Q: How does a binder grip a site where greasy side chains sit right beside acidic ones? That is the problem posed by this largely helical face of acyl carrier protein, and the starting point is an 83-residue minibinder.

Target: MTEQETIYQEVCELLATLFELDPQEITPEARLYEDLDLDSIDAVDMIVHLQKKTGTKIKPETFKSVRTVQDVVDAVAQLLRDE

Starting binder: SNREEYYRALREIMLKLKEAKRNGESEEVIESLILELAIILAAGANGHFDVEYAAKYVSPEEVSKFARIIKDNLDFLIDLIDQ

A: It has to cover the nonpolar surface without stranding charges away from water or a partner. Every structure and outcome here is computed, and none comes from an experiment. Initially, binder helix 1 faces the target's E20, D39, I41 and D45, helix 2 meets D45 and V48, and helix 4 lies along V44, I47 and V48. Each mutant is made from the template, meaning the best binder so far, and compared with it.

Q: Does N73->M, in helix 4, disrupt association with the target?

A: No, predicted association is essentially unaffected, and the template stays. Asparagine hydrogen-bonds to target Q51, whereas methionine rests against target I47 and I58. A polar contact seems to be traded for nonpolar ones of similar worth.

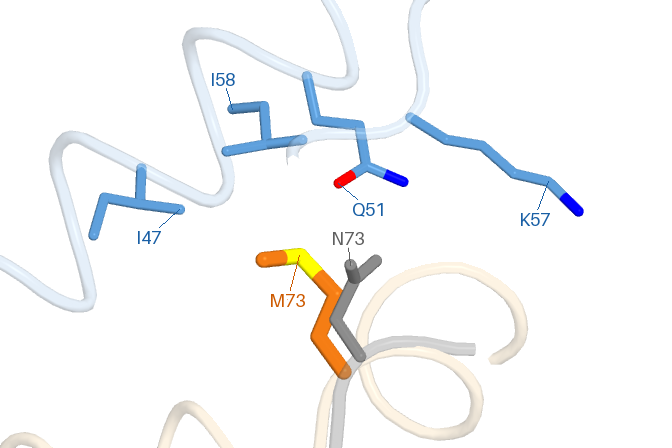
N73->M near target I47, Q51 and I58, with the old side chain gray, the new one orange and target residues blue. Here and below, any dashes link polar atoms that lie close in one sampled model; a bond that most other predictions lack is treated as absent in the text.

Q: Good or bad for binding: F66->R with F76->N, both in helix 4?

A: Very bad, by prediction. Binder F66 covers target V48 and K52, and F76 covers target I47 and P60. The mutant cannot be placed reliably, so its contacts are unknown. Putting polar groups over nonpolar surface is a plausible cause, but the blame cannot be divided between the mutations.

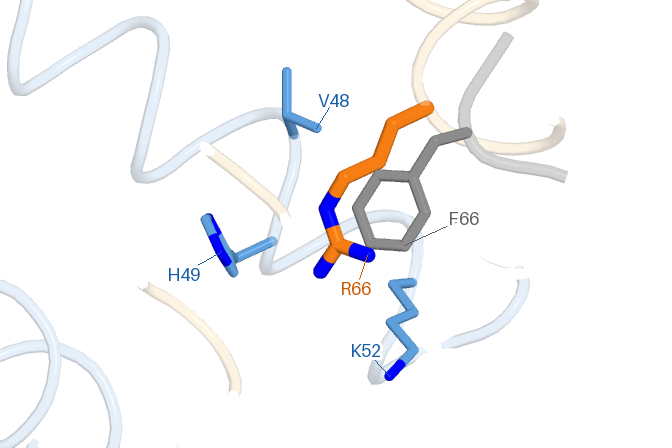
F66->R beside target V48, H49 and K52.

Q: Is R3->V in helix 1, together with F76->Y, an upgrade over the template?

A: No, it's a large predicted downgrade, with no dependable bound arrangement. Binder R3 hydrogen-bonds to the backbone of target T17 and L18 and forms a salt bridge with E20, which a valine side chain cannot do. Tyrosine adds a hydroxyl to the ring that meets target I47 and P60. Either change, or both, could be responsible.

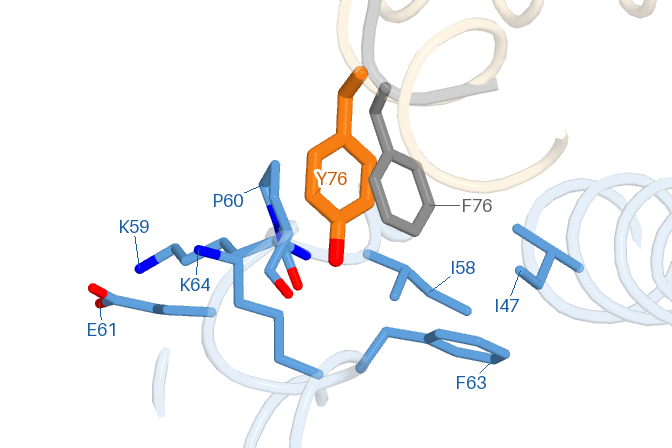
F76->Y laid onto the template's pose, near target I47, P60 and F63.

Q: Does L80->I, in helix 4, disrupt association?

A: No, modelled association is about the same, so leucine stays. Leucine touches target A43 and V44, while isoleucine touches S40 and V44. Moving the branch shifts the contact but preserves the side chain's size and greasiness.

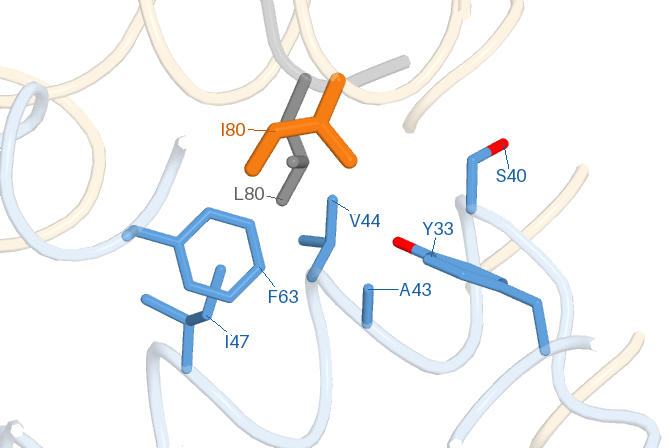
L80->I among target S40, A43 and V44.

Q: And L80->W, good or bad?

A: Bad for predicted binding. Leucine's fit against target A43 and V44 gives way to an uncertain placement of the binder. Since isoleucine is tolerated, the likely trouble is tryptophan's bulk.

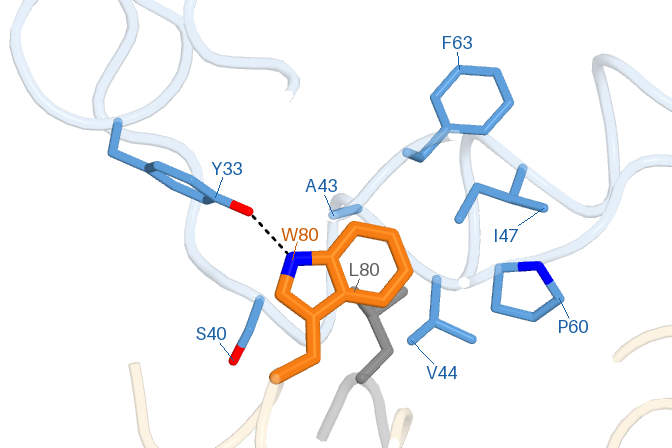
L80->W with target S40, A43, V44 and F63.

Q: Is F66->K an upgrade?

A: No, it's a steep downgrade in the predictions. The ring lies against target V48 and K52, and the lysine mutant yields no trustworthy complex. It probably removes cover from V48 while bringing a positive charge near K52. This position alone can therefore cause a large loss.

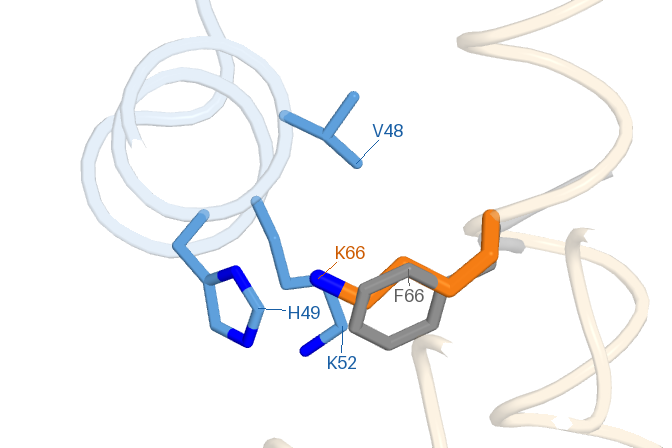
F66->K laid onto the template's pose, beside target V48, H49 and K52.

Q: Does N73->E disrupt association?

A: No, computed association hardly changes. The hydrogen bond to target Q51 goes, and glutamate only grazes Q51, K57 and I58. Together with the methionine result, this suggests that the bond contributes little.

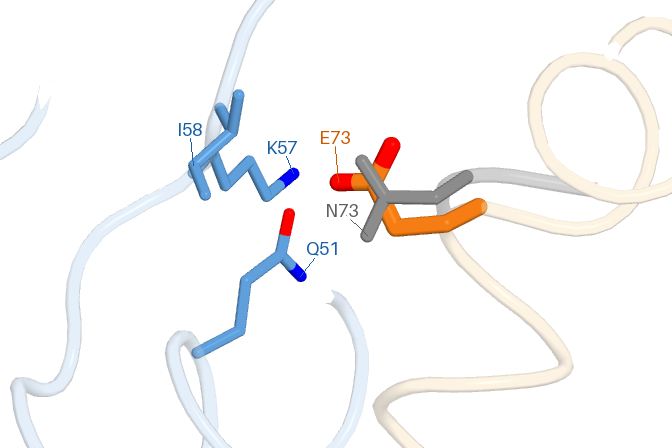
N73->E near target Q51, K57 and I58.

Q: Good or bad: F76->V with I81->D, near the end of helix 4?

A: Bad, as modelled. In the template, F76 meets target I47 and P60, and I81 meets target I41. The mutant's contacts are too uncertain to describe. Valine has less reach than phenylalanine, and aspartate brings negative charge toward an acidic protein, so both may contribute.

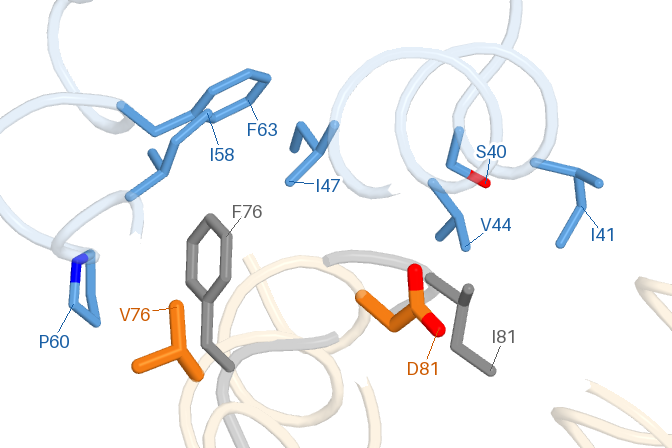
F76->V and I81->D laid onto the template's pose, with target I41, V44, I47 and P60.

Q: Is F66->I an upgrade?

A: No, it's predicted to be a sideways move, and phenylalanine stays. Isoleucine keeps the contact with target V48 but loses K52. Elsewhere, binder E62 gains a salt bridge to that lysine, and binder A45 settles against target H49. Set beside F66->K, this suggests that the position needs nonpolar character more than an aromatic ring.

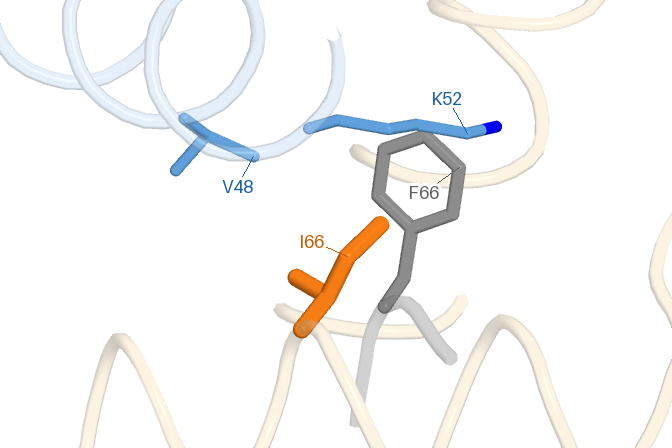
F66->I beside target V48 and K52.

Q: Does Y57->F, in helix 3, disrupt association?

A: No, association is expected to stay much the same. Neither residue makes lasting contact with the target, so removing the hydroxyl has no evident bearing on the interface.

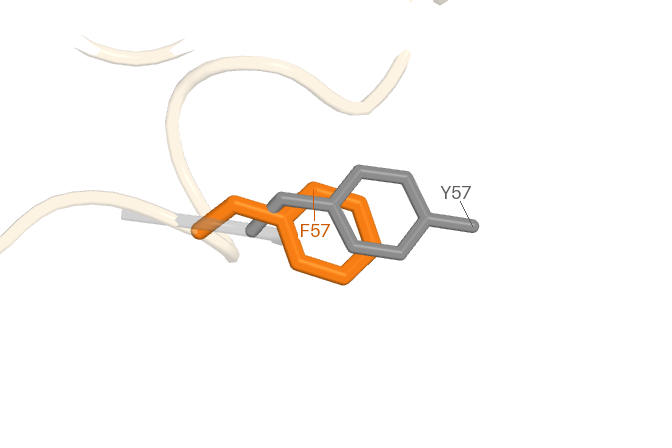
Y57->F, with no target residue close enough to be drawn.

Q: Good or bad for binding: L41->F, in helix 2?

A: Neither, by prediction, so the template is still the starting binder. Leucine lies against target D45 and V48, and phenylalanine keeps both while adding H49. Touching more of the target does not necessarily help.

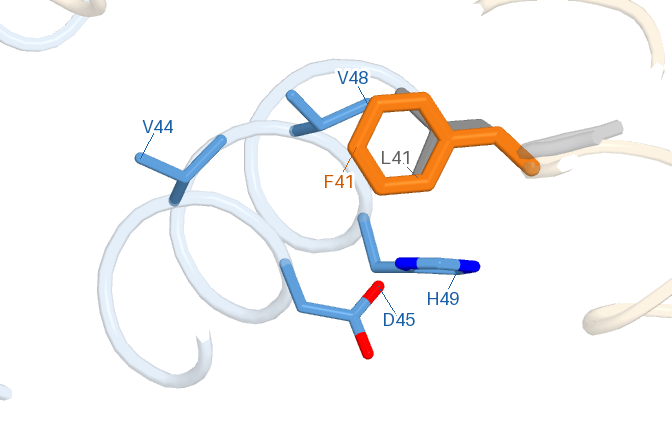
L41->F with target D45, V48 and H49.

Q: Is L77->V, in helix 4, an upgrade?

A: No, it's a computed downgrade. Leucine spans target V44 and V48, and the valine mutant has no well-defined position on the target. The shorter side chain may fail to reach those residues, and valine is also less comfortable in a helix.

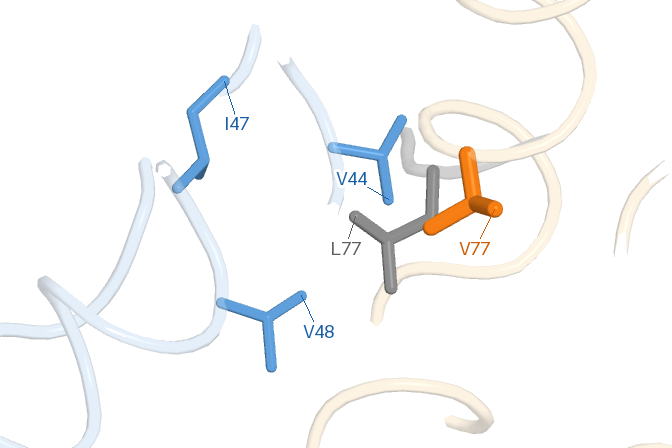
L77->V facing target V44, I47 and V48.

Q: Does A45->P, in a loop, combined with L80->I disrupt association?

A: No, predicted association is greatly promoted, and this mutant becomes the template. Binder A45 brushes target H49, whereas proline brushes T17. Binder I80 gives up target A43, keeps V44 and adds S40 and F63. Binder E62 gains a salt bridge to target K52. Binder R3 gains contact with target F19 but loses its T17 hydrogen bond and E20 salt bridge, and binder Y7 loses its hydrogen bond to target D45.

Because L80->I alone is neutral, the gain seems to need proline, by itself or in combination. Proline may stiffen the loop in a useful shape, since its faint contact hardly explains so large an effect.

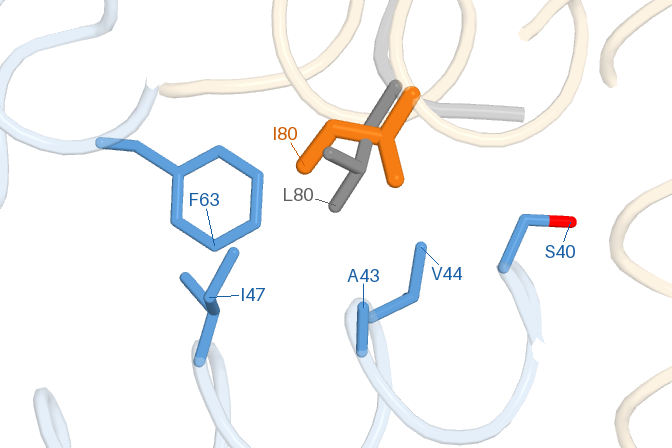
L80->I among target S40, A43, V44 and F63.

Q: Good or bad: R11->K, in helix 1?

A: Good for predicted binding, and it is carried forward. Both side chains lean on target I41. Elsewhere, binder M14 gains contact with I41, while binder I81 leaves it and makes a backbone hydrogen bond to target S40. The smaller charged group may let its neighbors settle differently, though its own contacts do not explain the gain.

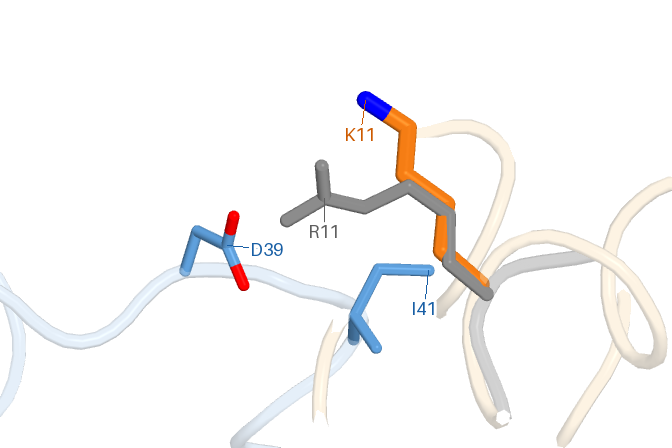
R11->K near target D39 and I41.

Q: Is M14->W, also in helix 1, an upgrade over this template?

A: No, it's a large downgrade as modelled, so methionine stays. Tryptophan keeps methionine's contacts with target I41 and V44 and adds a hydrogen bond to D45. Binder Y7, F76 and I81 gain contacts too. However, binder Y6 loses both its hydrogen bond and its packing with target D45, and binder R3 loses a salt bridge to target D42. The big ring probably displaces interactions worth more than those it brings.

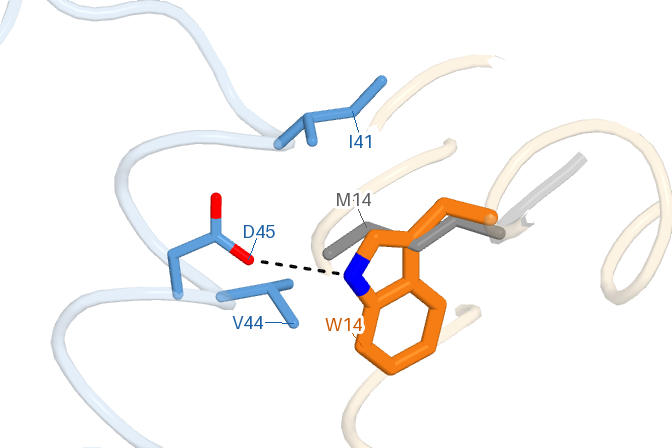
M14->W beside target I41, V44 and D45.

Q: Does L10->K, in the same helix, disrupt association?

A: No, association is predicted to improve, and the mutation joins the template. Leucine merely rests against target D45. Lysine lies along target I41 and D45 and forms salt bridges with D42 and D45. Hydrogen bonds involving backbone also appear between binder R3 and target F19 and E20, and between binder L41 and target H49. Lysine seems suited to this mixed surface, offering a hydrocarbon stem to the isoleucine and a positive tip to the aspartates.

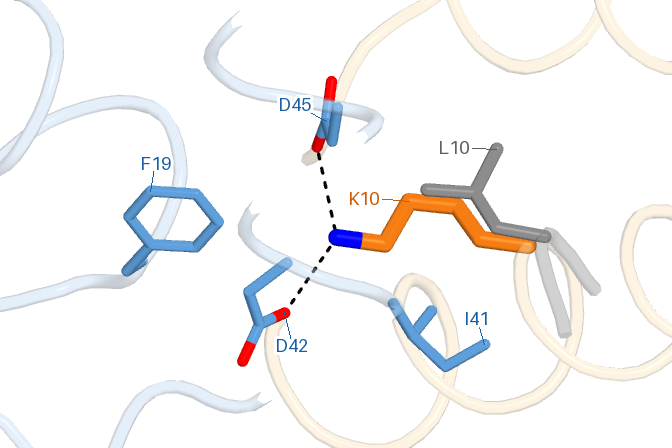
L10->K with target F19, I41, D42 and D45.

Q: Which design comes out best overall?

A: The one carrying L10->K, R11->K, A45->P and L80->I. Its predicted binding is far better than the starting binder's, and its interface is modelled with confidence.

Its sequence: SNREEYYRAKKEIMLKLKEAKRNGESEEVIESLILELAIILAAGPNGHFDVEYAAKYVSPEEVSKFARIIKDNLDFLIDIIDQ

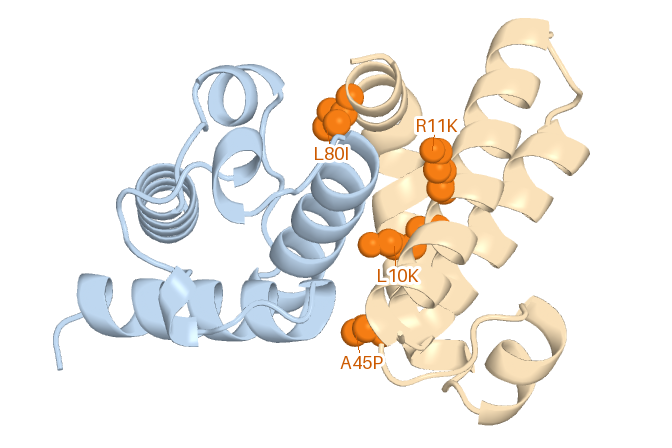
The whole final complex, with the target pale blue, the binder pale orange and the side chains that differ from the start as orange spheres.

Q: So what does this target want from a binder?

A: The predictions favor a well-fitted nonpolar face on helix 4. Binder F66 covers target V48, with isoleucine an acceptable substitute. Binder L77 spans target V44 and V48, and binder I80 meets target V44 and F63. Binder F76 covers target I47 and P60, though no mutant isolates its contribution.

On helix 1, they favor lysine at position 10 to pair with target D42 and D45, supported by binder R3 and Y6, with binder K11 and M14 against target I41. Alongside I80, they favor proline at loop position 45, which rests against target T17 and L18 in the final design. Binder positions 41, 57 and 73 tolerate the substitutions tried.

They disfavor positive charge at binder position 66, shortening 77 to valine, and tryptophan at 14 or 80. Overall, they favor nonpolar side chains sized to fit the target's greasy ridge, and positive charge placed where it can reach the aspartates.